# Mutating a nanobody against an SMI1/KNR4 family protein

The target is an SMI1/KNR4 family protein from unclassified Butyrivibrio.

Target sequence: MNVFNLINKKYKEKISLQEPLNCDDTLPKELIAILGHSNGIMEIMIHPKTGEMMEIGWIIYPYDEIKKWSSYYQNKYGLSGVVFSDDGAGNPFYLFDGKVYEYDPIDNESELIADSLEEFFRN

Starting nanobody, numbered sequentially along the chain: QVQLQESGGGLVQPGGSLRLSCAASGFTFSIRAMRWYRQAPGEEREFVAFINSSGGRTNYADSVKGRFTISRDNGKNTLYLQMNSLKPEDTAVYFCVAAGRFRDFSWGQGTQVTVSS

A model of the two together, with the target as the first chain:
Amino acid sequence: MNVFNLINKKYKEKISLQEPLNCDDTLPKELIAILGHSNGIMEIMIHPKTGEMMEIGWIIYPYDEIKKWSSYYQNKYGLSGVVFSDDGAGNPFYLFDGKVYEYDPIDNESELIADSLEEFFRN
Amino acid sequence: QVQLQESGGGLVQPGGSLRLSCAASGFTFSIRAMRWYRQAPGEEREFVAFINSSGGRTNYADSVKGRFTISRDNGKNTLYLQMNSLKPEDTAVYFCVAAGRFRDFSWGQGTQVTVSS
Repeated sequence: MNVFNLINKKYKEKISLQEPLNCDDTLPKELIAILGHSNGIMEIMIHPKTGEMMEIGWIIYPYDEIKKWSSYYQNKYGLSGVVFSDDGAGNPFYLFDGKVYEYDPIDNESELIADSLEEFFRN
Repeated sequence: QVQLQESGGGLVQPGGSLRLSCAASGFTFSIRAMRWYRQAPGEEREFVAFINSSGGRTNYADSVKGRFTISRDNGKNTLYLQMNSLKPEDTAVYFCVAAGRFRDFSWGQGTQVTVSS
């Protein structure tokens, strides 16, 4: 099943979608497919008192952030993979060999989180 | 909307134990790192514990290491703090906190823990 549809179905009213982007195919196919529906997916909340929308953070980075952060972690920490999100506390999620990992830059450790991007969002 | 609701606080004697729970809703709990903070009367809020998205990585303030254990159940959208060997200096309101890209975006209302003989 399409990972974008999983995210959209699960979080519909808690996300803000962006204009689609058809990017080159150097990224994992599952990320390219998501970007083709929305160039990044922002998690939002509604301020309980003012009613204004507030951005919490990217569930899926837009293309330029994927490239920026993938390069940053590669150059600074030697991390191999495609950074597509983070946990809000400075620990990026990245794809390597089809699997999802979370990297802890303070302790320089990676943890396997899911065997696929689909599994990561299904849970 | 975004909600964090702590429970499990109470009055306990020194050396006792308590388990705090934090029920979360309205955001992507399983993706977010979570923290516990505490605040004693007249003091600044103090970091207690950190847990990453999966629960595989944790960190603790020195004052609670070996006594407190943070955990999470992503299937139930719930964060926990097991507190053992409680001391009077652990007396505080304990807050569940959700991390966001720009700042911690949500705090619970807190649950009172009182350690007194």

All structures and outcomes here come from computational prediction, and none has been measured experimentally.

## Trial 1: S53Y

S53Y, in CDR2, falls far behind the starting design in silico. The serine rests against target F93 and hydrogen-bonds to target E102, whereas the mutant has no reliable pose. Tyrosine is probably too large for this spot.

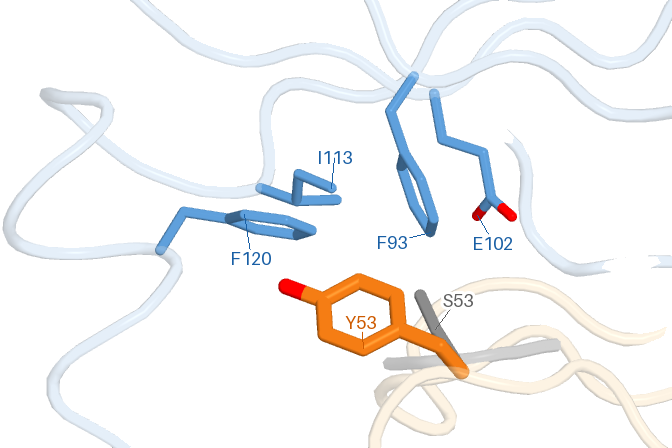
S53Y near target F93 and E102, with the old side chain gray, the new one orange and target residues blue. In every panel, a dashed line is a polar contact in that particular model; the discussion ignores those that don't recur across predictions.

## Trial 2: R32Y

R32Y is predicted to diminish binding sharply. This CDR1 arginine forms a salt bridge with target E43, which a neutral ring cannot reproduce. The mutant cannot be placed with confidence, suggesting that the charge pair helps anchor the loop.

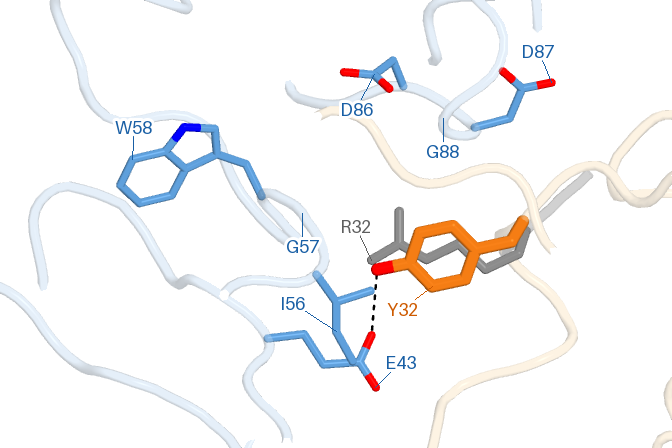
R32Y beside target E43, D86 and D87.

## Trial 3: T28R

T28R also underperforms badly in silico. The CDR1 threonine nestles among target Y11, E43 and I59, hydrogen-bonding to E43 through both backbone and side chain. Arginine might complement that glutamate, but no dependable pose emerges, perhaps because the site cannot accommodate its length.

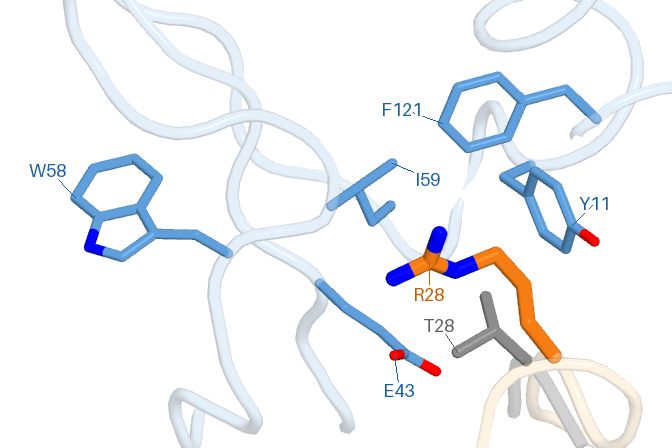
T28R with target Y11, E43 and I59.

## Trial 4: I31T/R57I

Together, I31T/R57I are predicted to diminish binding greatly. In CDR1, I31 lies against target F93 and F120, while R57 in CDR2 pairs with the target's acidic D104, D107 and E109. One mutation makes a hydrophobic contact polar and the other removes a complementary charge. Either could explain why the pose becomes uncertain.

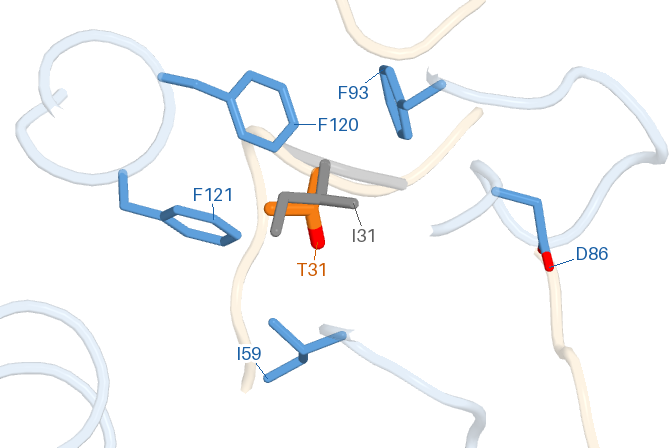
I31T near target F93 and F120, with the variant laid onto the earlier design's pose.

## Trial 5: G26S/A99P

G26S/A99P is predicted to boost binding and becomes the incumbent. Locally, little changes: CDR1 position 26 goes from grazing target K14 to grazing E43, and CDR3 position 99 stays against target G88.

Elsewhere, binder R32 gains hydrogen bonds to the backbone of target G57 and D86, binder R101 trades target W58 for E55, and binder R57 loses its bridge to E109. Both mutations restrict backbone freedom and may settle the loops, but their contributions cannot be separated.

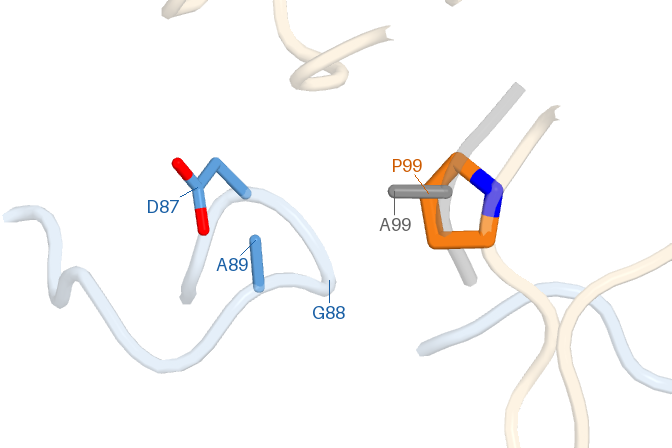
A99P beside target D87, G88 and A89.

## Trial 6: F27L/R32S

Against the new incumbent, F27L/R32S underperforms by a wide margin in silico and yields no trustworthy pose. F27, in CDR1, only brushes target K14, whereas serine at 32 gives up the E43 salt bridge and probably cannot reach the target backbone. Trial 2 makes R32S the likelier cause, although F27 may support the loop internally.

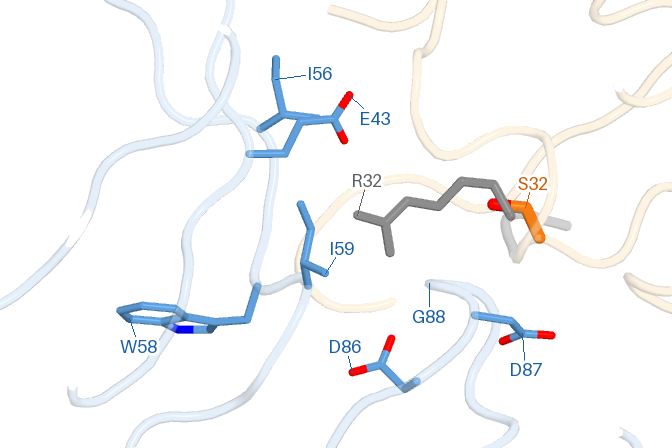
R32S with target E43, D86 and D87.

## Trial 7: N52S

A steep drop in predicted binding follows N52S. The CDR2 asparagine hydrogen-bonds to both target E102 and E111, and the mutant's placement is uncertain. Serine is still polar, but probably too short to serve both carboxylates.

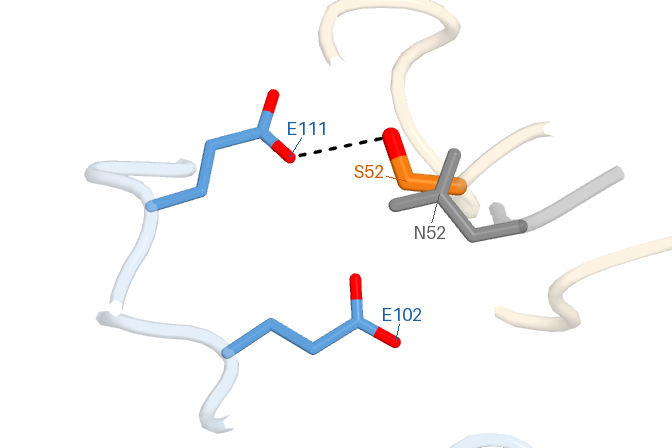
N52S near target E102 and E111.

## Trial 8: F27W/R57H

F27W/R57H trails the incumbent heavily in silico, with no convincing pose. Tryptophan adds bulk where F27 hardly meets the target. Histidine, shorter and mostly uncharged, is a poor substitute for R57 in its salt bridge to target D104. Either mutation could be responsible.

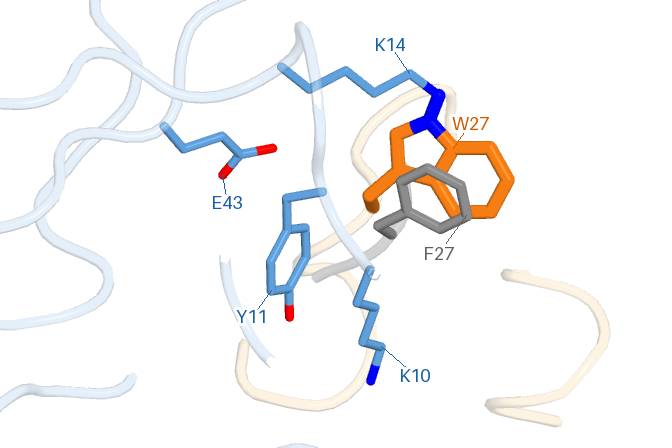
F27W near target K10, Y11 and K14.

## Trial 9: T28F/S54V

T28F/S54V is predicted to diminish binding severely. F28 keeps the threonine's neighbors and reaches target I15, but loses hydrogen bonding to E43. In CDR2, V54 replaces the serine's hydrogen bond to target E111 with packing against E111 and I113. Binder R32 also loses its bonds to the target backbone. The added nonpolar contact apparently cannot repay the lost polar interactions.

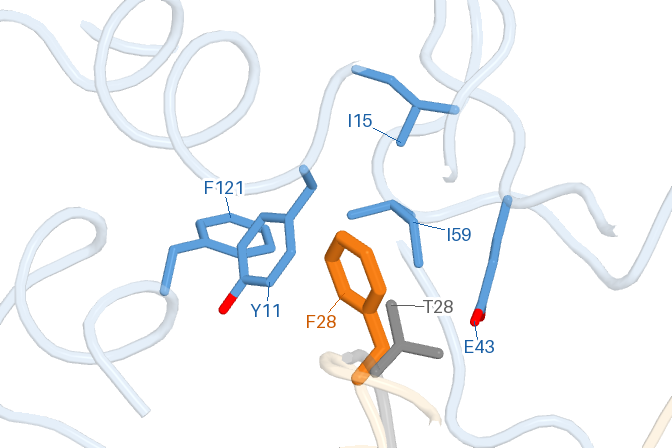
T28F among target Y11, I15, E43 and I59.

## Trial 10: P99Q/F105I

The CDR3 pair P99Q/F105I outperforms the incumbent in silico and replaces it. Q99 extends the contact from target G88 to A89, while I105 sits on target M45 and I56, as phenylalanine did.

Binder R57 and R101 regain salt bridges to target E109 and E65, respectively, and binder F102 takes over target M42 from R101. R32 loses its bonds to the target backbone, so those appear dispensable.

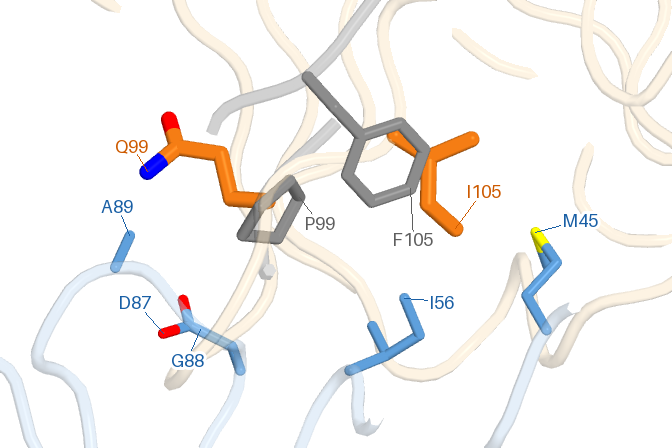
P99Q/F105I with target G88, A89, M45 and I56.

## Trial 11: I105F

The reversion I105F is predicted to diminish binding. Both residues touch target M45 and I56, but with phenylalanine the R57 bridge to target E109 disappears, as does a backbone hydrogen bond between binder R103 and target I56. This isolates a benefit of isoleucine, whose smaller side chain may let CDR3 seat better.

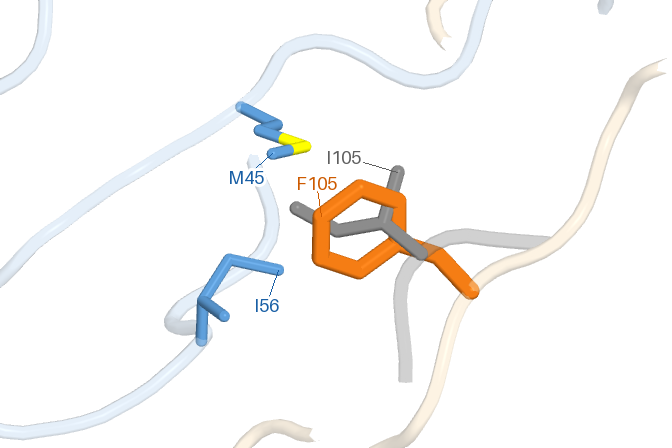
I105F against target M45 and I56.

## Trial 12: T28I/Q99V

T28I/Q99V leaves predicted binding essentially unchanged, and the incumbent stays. I28 preserves the threonine's packing and backbone bond to target E43, losing the side-chain bond, while V99 still covers target G88 and A89. Nearby, binder I31 shifts from target F93 to I59, and S53 loses its bond to target E102. Unless the mutations offset each other, a compact, branched shape may matter more at 28 than the hydroxyl.

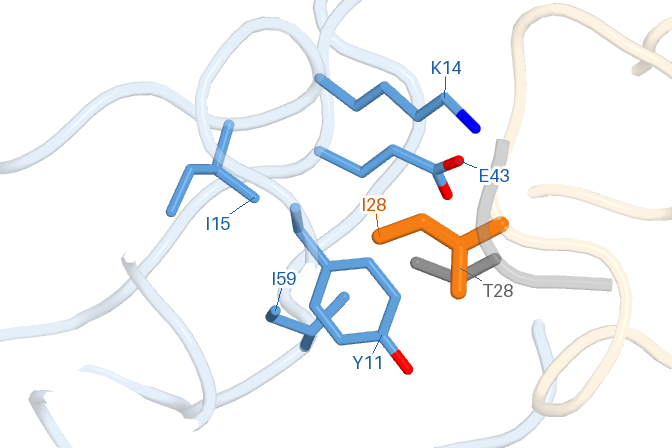
T28I with target Y11, E43 and I59.

## Trial 13: N52S

Tried on the current incumbent, N52S again underperforms in silico, though less drastically. This time there is a pose to inspect: serine scarcely reaches target E102, and both of the asparagine's hydrogen bonds are gone. Binder T28 also loses target Y11, and R57 loses E109. This supports the idea that position 52 needs asparagine's reach.

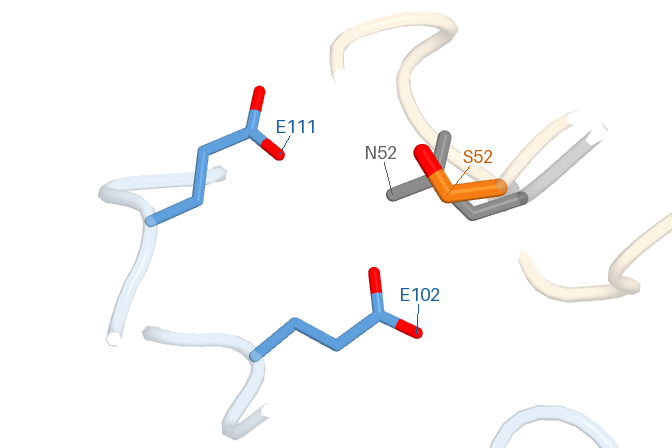
N52S beside target E102 and E111.

## Trial 14: Q99Y

Q99Y is predicted to boost binding, giving a new incumbent. Tyrosine touches the same target residues as glutamine, G88 and A89, so contacts alone do not explain the gain. Plausibly, a flat ring covers this exposed stretch of small residues more fully.

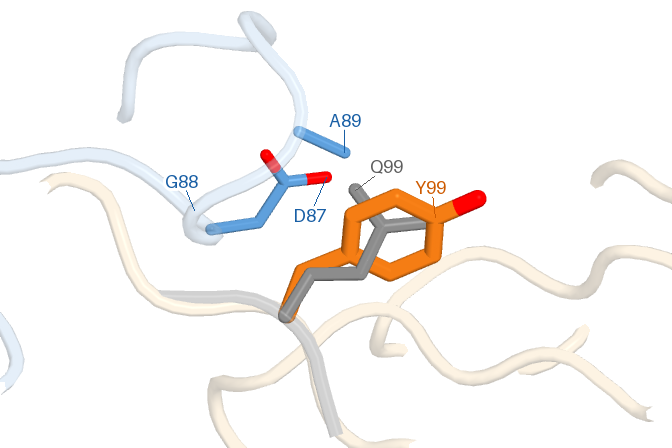
Q99Y by target D87, G88 and A89.

## Trial 15: S53D/R101A

With S53D/R101A, predicted binding diminishes dramatically and no reliable pose remains. Aspartate puts a negative charge where serine bonded to target E102. Alanine removes the CDR3 arginine's salt bridge to target E65, although it could in principle keep the backbone bond to I56. Both changes look electrostatically unfavorable, and their effects cannot be separated.

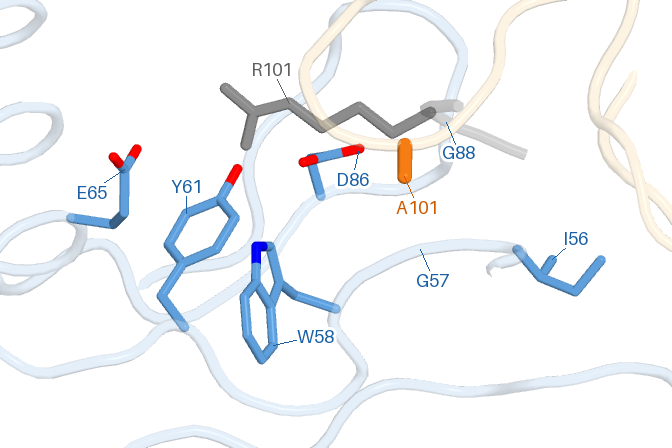
R101A near target I56, W58 and E65.

## Trial 16: G100L/R103W

G100L/R103W, both in CDR3, underperforms the incumbent in silico. L100 presses on target I56, which glycine only skimmed. W103 keeps the arginine's contact with target M54, adds I56 and hydrogen-bonds to the backbone of E55. However, binder F102 loses target W58 and binder I105 loses I56, suggesting that the new bulk displaces useful packing.

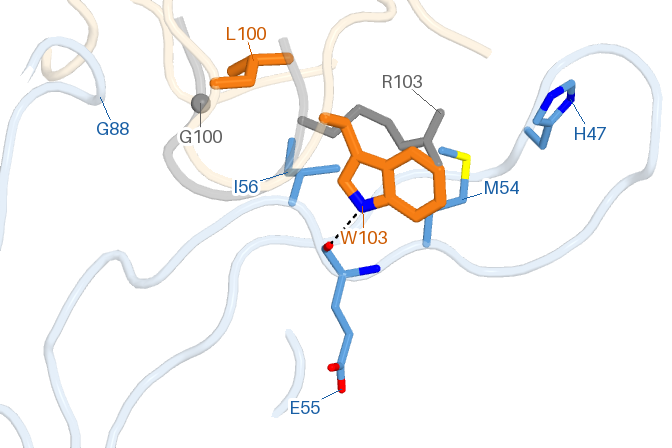
G100L/R103W with target M54, E55 and I56.

## Trial 17: Y99R

Y99R is predicted to diminish binding drastically. Arginine still lies on target G88 and A89, so the contacts offer no explanation. It gains no salt bridge despite nearby target D87, and may bury a charge where every other residue tried is neutral.

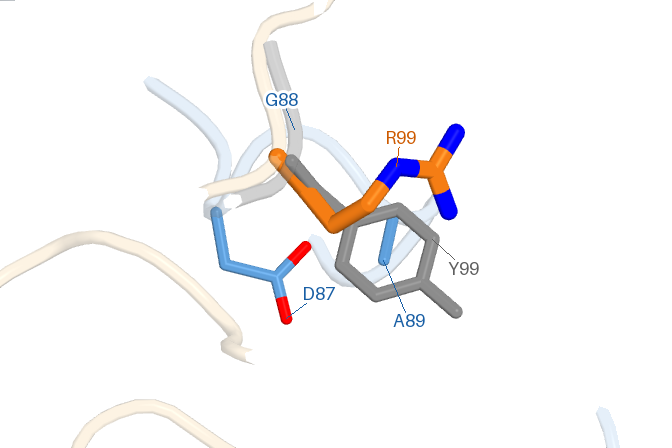
Y99R beside target D87, G88 and A89.

## Trial 18: T28W/R57L

In silico, T28W/R57L underperforms by a large margin and cannot be docked with confidence. Tryptophan probably crowds the threonine's site among target Y11, E43 and I59, while leucine forfeits the salt bridge to target D104. Both echo earlier losses, but neither is isolated here.

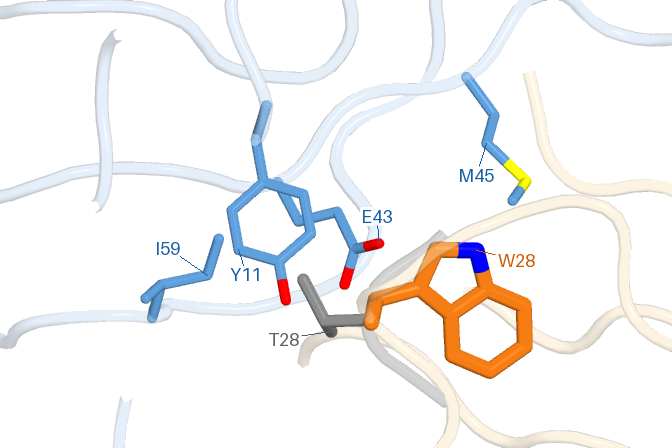
T28W near target Y11, E43 and I59, with the variant laid onto the earlier design's pose.

## What this target wants from a binder

The best design is the incumbent from trial 14, carrying G26S/A99Y/F105I. It has a confidently modelled interface and far outperforms the starting nanobody in silico.

Final sequence: QVQLQESGGGLVQPGGSLRLSCAASSFTFSIRAMRWYRQAPGEEREFVAFINSSGGRTNYADSVKGRFTISRDNGKNTLYLQMNSLKPEDTAVYFCVAYGRFRDISWGQGTQVTVSS

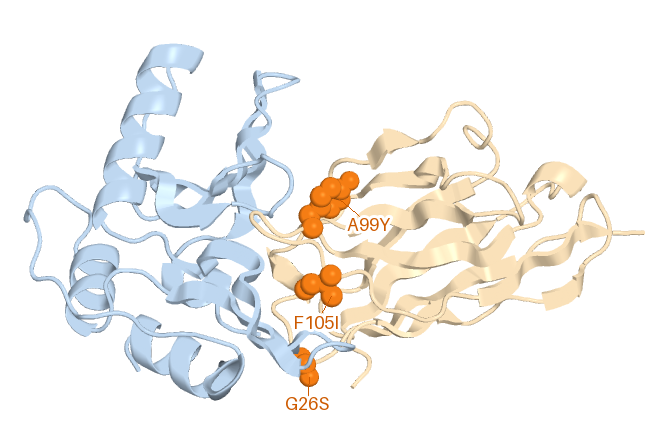
The final complex, with the target pale blue, the binder pale orange and side chains that differ from the start as orange spheres.

The predictions favor a binder that meets the target's acidic residues with well-placed charges and hydrogen bonds. Binder R32 pairs with target E43, and N52 spans target E102 and E111, supported by the small, polar S53 and S54. Binder R57 and R101 pair with target D104 and E65. Keeping these two arginines looks prudent, although each was only replaced alongside another mutation.

For packing, the predictions favor moderate size: threonine or possibly isoleucine at binder position 28, and isoleucine over phenylalanine at 105, against target M45 and I56. Binder I31 supplies hydrophobic contact with target F93 and F120, and F102 with target M42 and W58, while backbone hydrogen bonds tie CDR3 to target I56. Position 99 accepts varied neutral side chains over target G88 and A89, with tyrosine preferred.

The predictions argue against bulky residues at binder positions 28 and 53, shortening N52, removing the R32 charge and placing arginine at 99. Extra contacts also appear to be a poor trade when they cost existing hydrogen bonds or displace neighboring side chains.